Nanobody substitutions against a DUF2442 domain-containing protein

Target, a DUF2442 domain-containing protein from the Bacteroidota/Chlorobiota group: MYKKLQHSIHKITSVKVVGPYQLDIRFSDNERKLIDFRPVLSREMYAPLRDVTFFNQVTLDKEVHTIVWPNGADFEPTLLYNWEEYKEELIQRARE

Starting nanobody (VHH): QVQLQESGGGLVQAGGSLRLSCAASGSIKNINTMGWYRQAPGKEREFVAGITSRGSAHYADSVKGRFTISRDNAKNTVYLQMNSLKPEDTAVYYCAVDDNPYFRMAQLPEEAVDYWGQGTQVTVSS

In silico complex, binder last:
Amino acid sequence: MYKKLQHSIHKITSVKVVGPYQLDIRFSDNERKLIDFRPVLSREMYAPLRDVTFFNQVTLDKEVHTIVWPNGADFEPTLLYNWEEYKEELIQRARE
Amino acid sequence: QVQLQESGGGLVQAGGSLRLSCAASGSIKNINTMGWYRQAPGKEREFVAGITSRGSAHYADSVKGRFTISRDNAKNTVYLQMNSLKPEDTAVYYCAVDDNPYFRMAQLPEEAVDYWGQGTQVTVSS
């Protein structure tokens, strides 16, 4: 069962790749999040993102203010903004 | 709980068209991806099409160009317009819904489906 998310009010304004599976994400309120995605990507739904060359092709979708990969996948911005609150749940799901 | 109600199946001659609908109701919080799988007799269930809440769509190669998926977010309803139908499209079509609030992908993996419809039969005669 997923934790409840608010409807997203968080807009992403930039994304930079800063290491393997590591993104530096800035939001419109000037908050910055350094996120390591490696521990959460083991489930089959994330399989394309486990290829680091593909992962590094992430871009900012400036019209909807989210990050997106070339296959159209994205993570919810509210999740990214509150990553520390949710990351243990995501790691737990990755080991299932 | 989410309930899925499929409609629009039936018998049609090759070259014809059908439009499937699936309405989701109940405890709807985070319906992100809606889509369709199908299963022909003696075959494994296979992905047909999916669409995210943002409108990103993905199609199996066997239906691309002939089928169009769309959705009405206000009604939590997904549609599959099936044109140029062939006998090999004969199958039970299942509505598939993912309520994952964290991650979206239009090519919805079978193991990520949270809710399945009961299926609607589509039969294409030659």
């Amino acid at each position: 069962m997923y934790k409840k998310l608010q409807h997203s009010i968080h807009k992403i304004t930039s994304v930079k790749v800063v290491g393997p599976y590591q993104l530096d994400i800035r939001f419109s309120d000037n908050e910055r999040k350094l996120i390591d995605f490696r521990p959460v990507l083991s489930r089959e739904m994330y399989a394309p993102l486990r290829d680091v060359t593909f992962f590094n092709q992430v871009t900012l979708d400036k019209e909807v203010h989210t990050i997106v990969w070339p296959n159209g996948a994205d993570f919810e911005p509210t999740l990214l903004y509150n990553w520390e609150e949710y990351k243990e749940e995501l790691i737990q799901r990755a080991r299932e | 709980q989410v309930q899925l109600q499929e409609s629009g199946g039936g018998l049609v001659q090759a070259g014809g068209s059908l439009r499937l609908s699936c309405a989701a109701s109940g405890s709807i919080k985070n319906i992100n991806t809606m889509g369709w799988y199908r299963q022909a007799p003696g075959k494994e269930r296979e992905f047909v099409a999916g669409i995210t809440s943002r409108g990103s769509a993905h199609y199996a190669d066997s239906v691309k160009g002939r089928f169009t998926i769309s959705r009405d977010n206000a009604k939590n309803t997904v549609y599959l317009q099936m044109n140029s139908l062939k006998p090999e499209d004969t199958a039970v079509y299942y509505c598939a819904v993912d309520d994952n609030p964290y991650f979206r992908m239009a090519q919805l993996p079978e193991e990520a489906v949270d809710y399945w419809g009961q299926g609607t039969q589509v039969t294409v005669s030659s």

All structures and outcomes here are computed, and none is measured. Numbering is sequential along each chain, with no antibody scheme, and residues belong to the binder unless marked as the target's.

The site combines hydrophobic helical surfaces with an exposed strand around target Asp74. In CDR3, Tyr102 and Phe103 rest on the hydrophobic surfaces, while Arg104 forms salt bridges with target Asp74 and Glu76. Each design modifies the template, meaning the best design so far, initially the starting nanobody.

1. The substitutions are p.Arg54Met in CDR2 and p.Pro101Phe, p.Phe103Tyr and p.Arg104Ile in CDR3. The old residues touch, respectively, target Val64 and Thr66, target Tyr2, the patch around target Tyr46, and target Asp74 and Glu76. From what the model says, the set likely diminishes binding. No reliable pose emerges. Removing two positive charges near acidic residues may contribute, but the four effects cannot be separated.

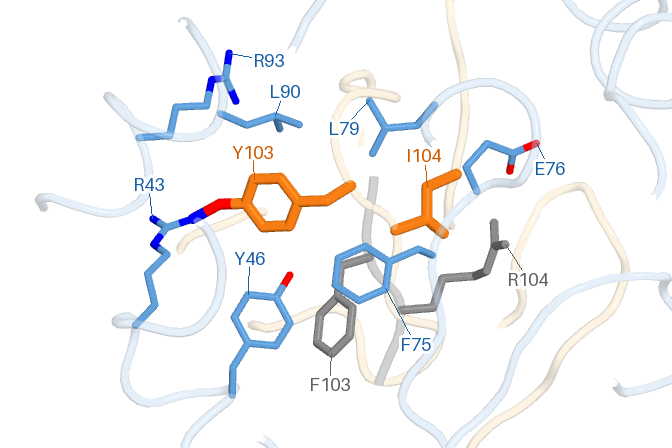
Binder p.Phe103Tyr and p.Arg104Ile, with old side chains gray, new ones orange, and target residues including Tyr46, Phe75 and Glu76 blue. Each close-up shows one of several predicted models, with close polar atoms joined by dashes; the text follows the consensus of the predictions, so the two can differ.

2. In CDR3, p.Asn100Trp replaces a small amide lying against target Tyr2. Relative to the template, predicted binding deteriorates. The binder's placement becomes uncertain, perhaps because an indole is too bulky here.

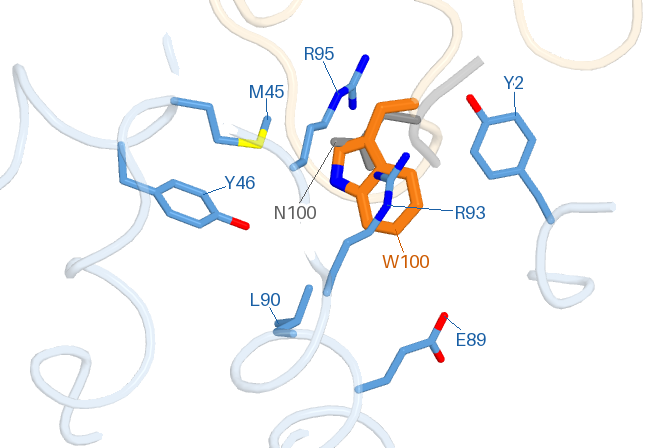
Binder p.Asn100Trp with target Tyr2, Tyr46 and Glu89.

3. In CDR2, p.Arg54Phe replaces the arginine resting on target Val64 and Thr66. Owing to this substitution, the modelled complex weakens. It has no dependable geometry. A neutral ring may suit the nearby target acids less well than a flexible cation.

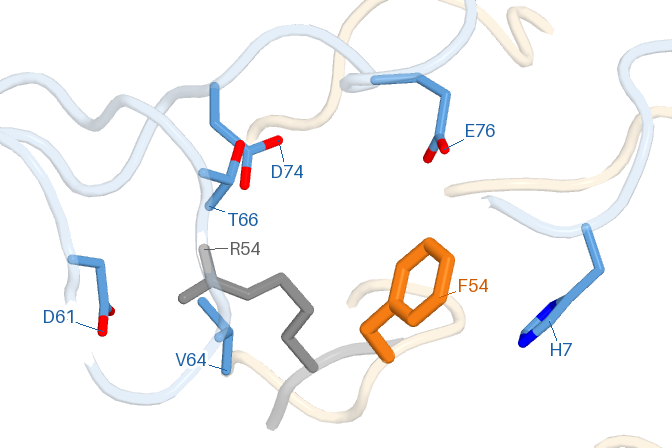
Binder p.Arg54Phe with target Val64, Thr66, Asp74 and Glu76.

4. This design combines p.Tyr102Trp, p.Phe103Gln, p.Arg104Ser and p.Asp114Gln in CDR3. The first three positions supply the central aromatic contacts and salt bridges, while Asp114 has no steady partner. Adding these substitutions is expected to make binding weaker. The model cannot place the binder reliably, plausibly because packing and charge pairing are disturbed together.

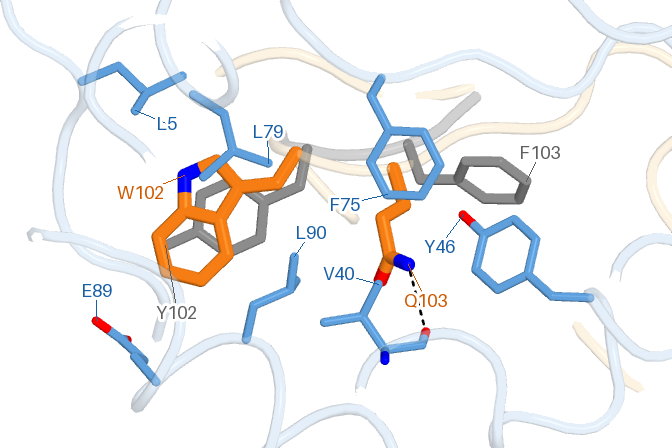
Binder p.Tyr102Trp and p.Phe103Gln with target Tyr46, Phe75 and Leu79.

5. Further along CDR3, p.Pro109Ile replaces a proline that only grazes target Met45. This variant's predicted binding is much stronger than the template's, and it becomes the template. Ile109 lies against target Glu44 and Met45. Elsewhere, Arg54 gains a salt bridge to target Glu76, Ser56 meets target Gly72, and Gln107 hydrogen-bonds to target Asn71. The branched hydrocarbon probably covers the helix better, and removing proline's backbone constraint may let the loop settle.

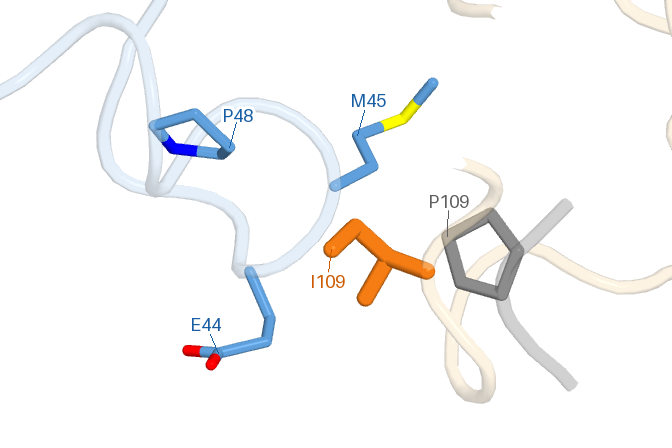
Binder p.Pro109Ile with target Glu44, Met45 and Pro48.

6. The CDR3 substitution p.Met105Val shortens a side chain touching target Pro48, Asn71 and Ala73. After it, the binder shows a predicted loss in affinity. Val105 reaches only target Ala73. Ala112 gains contact with target Met45, but Arg54, Ser56 and His58 each lose an interaction, suggesting that methionine's reach helps seat CDR2 in this template.

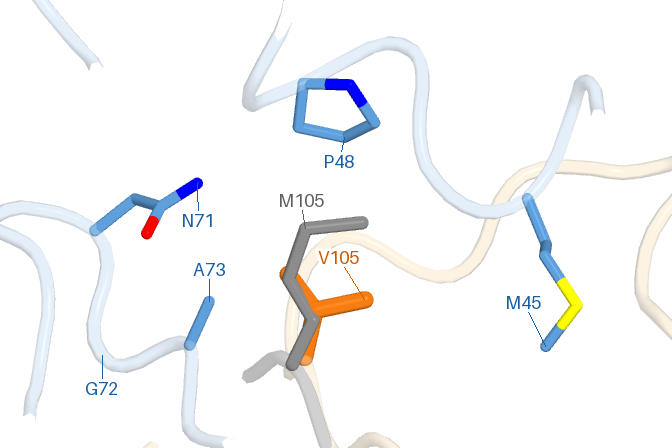
Binder p.Met105Val with target Pro48, Asn71 and Ala73.

7. Here p.Arg54Met accompanies p.Phe103Leu. Arg54 now pairs with target Asp74 and Glu76, and Phe103 sits among target Tyr46, Leu49 and Ala73 through Phe75. The model says the pair likely diminishes binding greatly. No trustworthy pose results. Both lost charge and a smaller hydrophobic surface are possible causes.

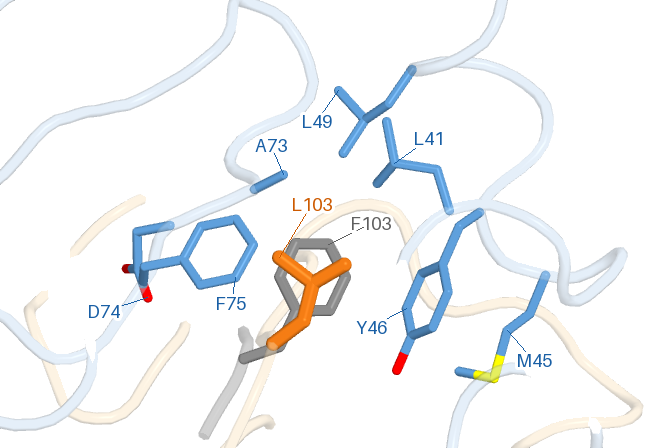
Binder p.Phe103Leu with target Tyr46, Leu49 and Phe75.

8. The substitutions are p.Arg54Thr, p.Pro101Gly, p.Tyr102Asn and p.Ala106Pro. Arg54 pairs with the target acids, Pro101 touches target Tyr2, Tyr102 fills the pocket around target Leu79, and Ala106 shares a backbone hydrogen bond with target Gly72. Relative to the template, computed binding deteriorates sharply. New contacts cannot be assigned. Proline has no backbone NH to donate and asparagine cannot fill an aromatic's space, either of which could matter.

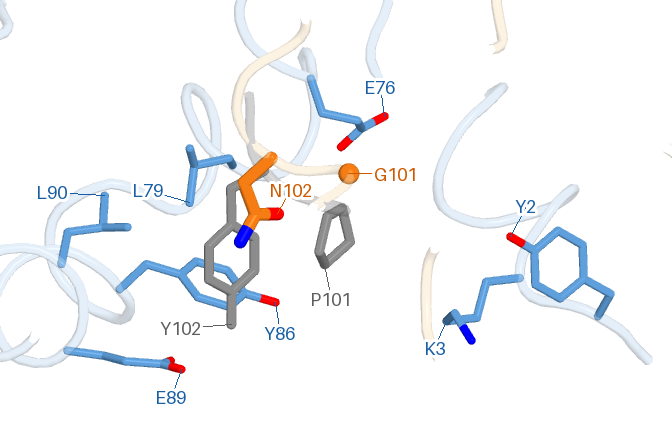
Binder p.Tyr102Asn and p.Pro101Gly with target Tyr2, Leu79 and Glu89.

9. This design pairs p.Phe103Tyr, in the patch around target Tyr46, with p.Ile109Leu, against target Glu44 and Met45. Owing to the pair, the predicted complex weakens greatly. Tyr103 stays in the patch, trading target Asp74 for Met45, while Leu109 loses target Glu44. The Gln107 hydrogen bond to target Asn71 also goes. Burying a hydroxyl may be costly, as may moving the side-chain branch at 109.

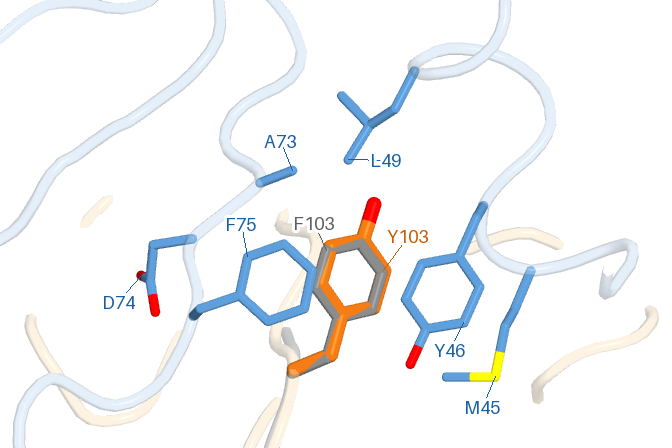
Binder p.Phe103Tyr with target Met45, Tyr46 and Phe75.

10. Next, p.Phe103Leu and p.Ala106His alter the ring beside target Phe75 and the alanine against target Gly72. Adding them is expected to make binding much weaker. The pose is unresolved. Leucine may underfill the patch, or histidine may crowd the close approach of the two backbones.

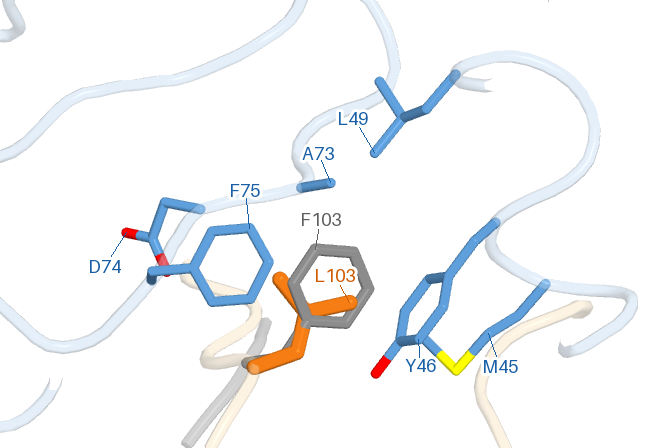
Binder p.Phe103Leu with target Tyr46, Ala73 and Phe75.

11. CDR3 receives p.Asn100Tyr, p.Phe103Val, p.Arg104Tyr and p.Met105Asn. The old residues' target partners include Tyr2, Tyr46, Asp74 and Pro48, respectively. This variant's binding is computed to be far weaker than the template's. No convincing arrangement is found, possibly because two hydrophobic contacts and the Arg104 salt bridges are compromised at once.

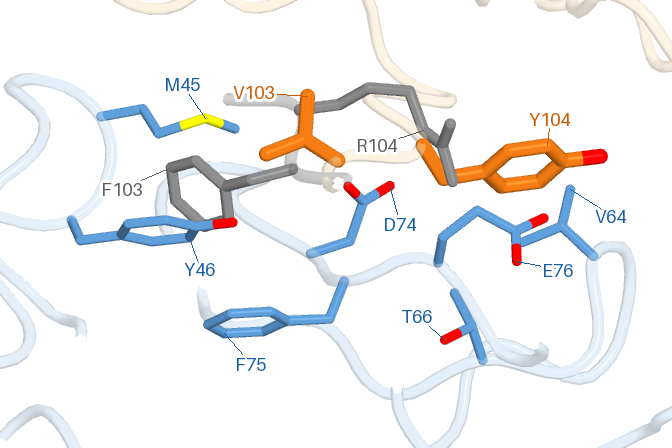
Binder p.Phe103Val and p.Arg104Tyr with target Tyr46, Asp74 and Glu76.

12. The substitutions p.Arg54Ser and p.Arg104Gly replace both arginines paired with target Asp74 and Glu76. After them, the binder shows a large predicted loss in affinity. Ser54 hydrogen-bonds to target Glu76, Gly104 keeps the backbone bond to target Asp74, and Thr52 and Ser56 gain hydrogen bonds to that aspartate. These neutral partners apparently cannot make up for the salt bridges.

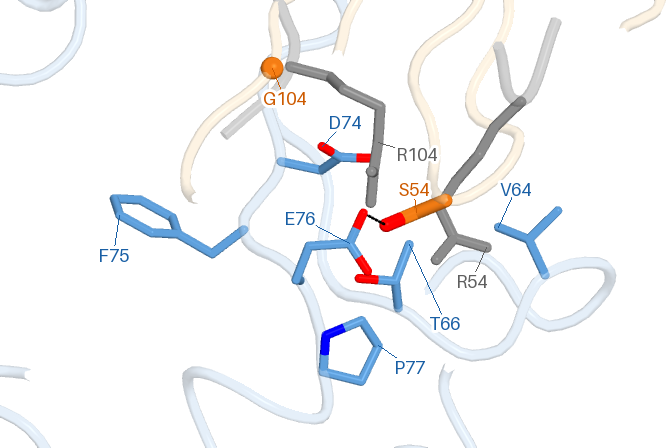
Binder p.Arg104Gly and p.Arg54Ser with target Thr66, Asp74 and Glu76.

13. On its own, p.Phe103Pro replaces the ring lying among target Tyr46, Leu49 and Phe75. From what the model says, it likely diminishes binding severely. The binder has no assured position. Proline probably leaves the patch unfilled and may distort the backbone pairing on either side.

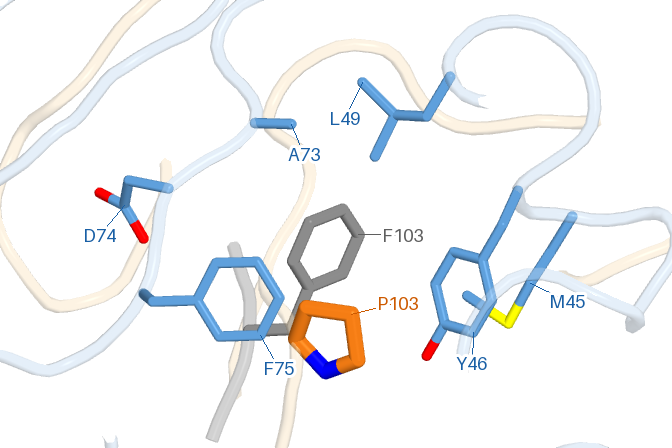
Binder p.Phe103Pro with target Tyr46, Leu49 and Phe75.

14. Here p.Arg54Tyr changes a partner of target Asp74 and Glu76, and p.Met105Gly changes one of target Pro48, Asn71 and Ala73. Relative to the template, modelled binding deteriorates greatly. Without a reliable pose, lost charge, lost packing and a floppier loop all remain candidate causes.

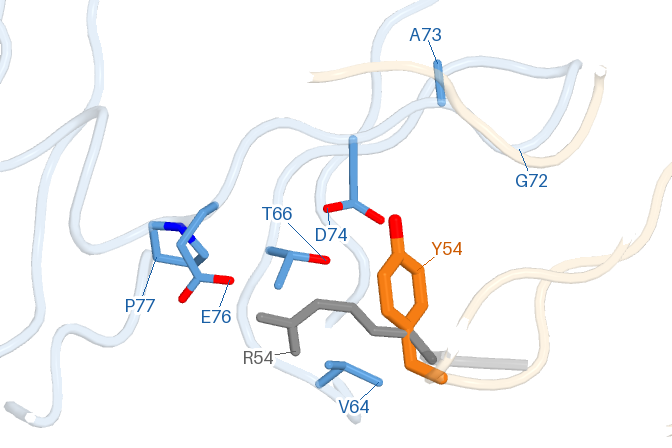
Binder p.Arg54Tyr laid onto the template's pose, with target Thr66, Asp74 and Glu76.

15. This design joins p.Arg54Leu, at the same target acids, to p.Ala106Ile, against target Gly72. Owing to these substitutions, the computed complex weakens markedly. Its contacts are uncertain. Leucine cannot pair with a carboxylate, and isoleucine may be too large for alanine's place.

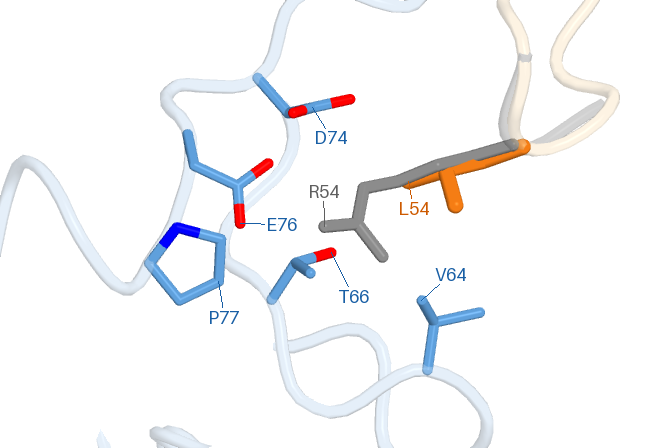
Binder p.Arg54Leu laid onto the template's pose, with target Val64, Asp74 and Glu76.

16. The substitutions are p.His58Tyr in CDR2 and p.Ala112Ser in CDR3. His58 rests on target Asn71, and Ala112 brushes target Met45. Adding both is expected to make binding tighter, and this design becomes the template. Tyr58 and Ser112 keep the same partners, so the contacts neither explain the gain nor show which substitution supplies it.

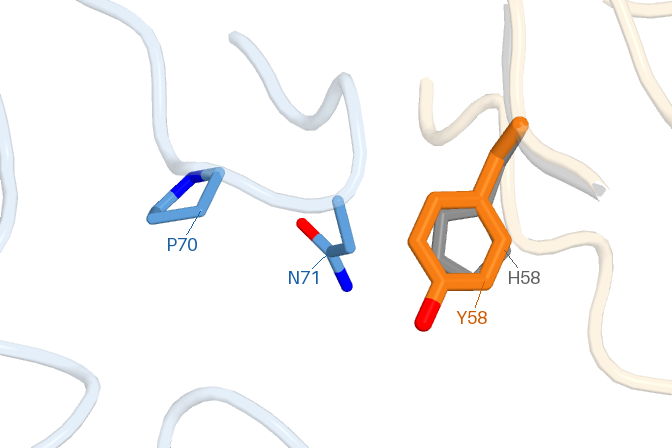
Binder p.His58Tyr with target Pro70 and Asn71.

17. Two tyrosines change through p.Tyr58Gln and p.Tyr102Asn. Tyr58 touches target Asn71, while Tyr102 lies among target Tyr2, Leu5, Leu79, Tyr86 and Leu90 and hydrogen-bonds to target Glu89 and the backbone of target Lys3. This variant's predicted binding is much weaker than the template's. No pose is well supported. The smaller amides probably cannot reproduce the rings' packing and reach.

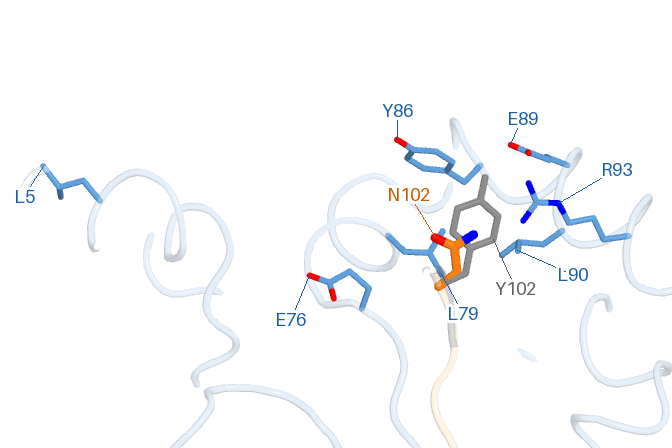
Binder p.Tyr102Asn with target Leu5, Leu79, Tyr86 and Glu89.

18. This design combines p.Arg54Lys, p.Asp98Gln, p.Met105Val and p.Glu111Arg. Arg54 bridges to target Asp74 and Glu76, and Met105 touches target Pro48, Asn71 and Ala73. Also in CDR3, Asp98 has no steady partner, and Glu111 sits against the like-charged target Glu44. After these substitutions, the binder shows a predicted gain in affinity, and all four enter the template. Arg111 lies against target Glu44, Lys54 only skims the two acids, Gln98 grazes target Met45, and Val105 keeps just target Ala73. Phe103 loses target Leu49, and Gln107 loses a hydrogen bond. Relief of charge repulsion plausibly outweighs these losses, though no design isolates it. Since p.Met105Val alone is unfavorable in design 6, it may merely be tolerated here.

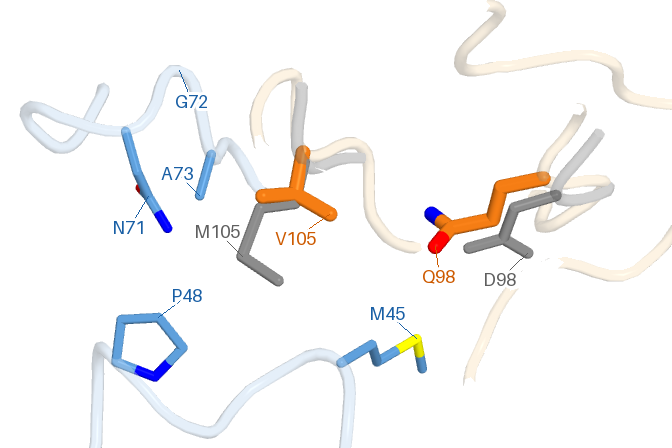
Binder p.Met105Val and p.Asp98Gln with target Met45, Pro48 and Ala73.

19. In CDR2, p.Tyr58Thr replaces the ring resting on target Asn71. The model says this likely diminishes binding greatly. Thr58 hardly reaches that asparagine, and Ala106 and Gln107 lose their backbone hydrogen bonds to the target's Asn71–Gly72 segment. Gln98 and Phe103 gain some packing, evidently too little. The ring probably braces this segment for pairing with CDR3.

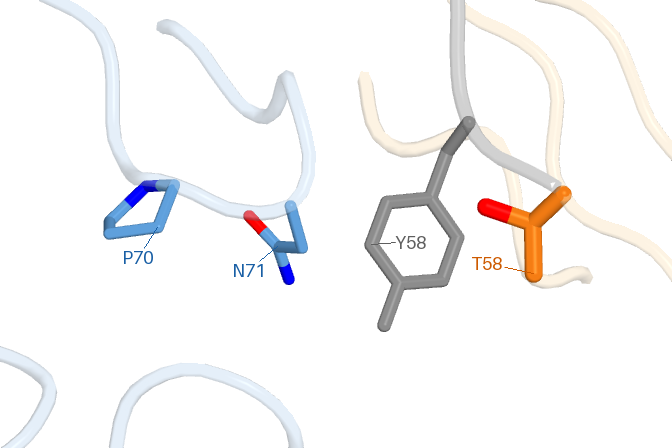
Binder p.Tyr58Thr with target Pro70 and Asn71.

The best overall is design 18, predicted to bind far better than the starting nanobody. It carries p.Arg54Lys, p.His58Tyr, p.Asp98Gln, p.Met105Val, p.Pro109Ile, p.Glu111Arg and p.Ala112Ser.

Final sequence: QVQLQESGGGLVQAGGSLRLSCAASGSIKNINTMGWYRQAPGKEREFVAGITSKGSAYYADSVKGRFTISRDNAKNTVYLQMNSLKPEDTAVYYCAVQDNPYFRVAQLIERSVDYWGQGTQVTVSS

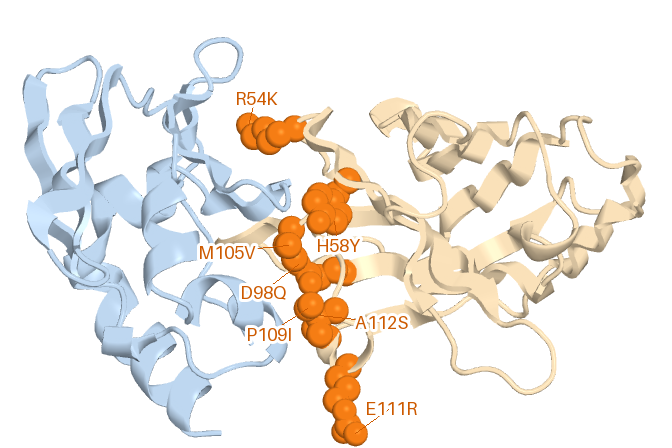
The whole final complex, with the target pale blue, the binder pale orange, and side chains that differ from the start as orange spheres.

Against this target, the predictions favor a CDR3 whose backbone pairs with the target stretch from Asn71 to Glu76. Tyr102 and Phe103 fill the hydrophobic surfaces, Arg104 meets target Asp74 and Glu76, and a small Ala106 fits against target Gly72. Of these, only Phe103 is changed alone, so support for the others rests on contacts and combined substitutions.

Around that core, the predictions favor an aromatic ring at 58, a positive side chain at 54 and, most clearly, isoleucine at 109 against the target helix bearing Glu44. Replacing the acid at 111 with arginine probably helps too. They disfavor shrinking the interface aromatics, stripping positive charge from beside the target acids, and placing tryptophan at 100 or proline at 103. Every design with a larger residue at 106 also fares much worse, though always alongside other changes.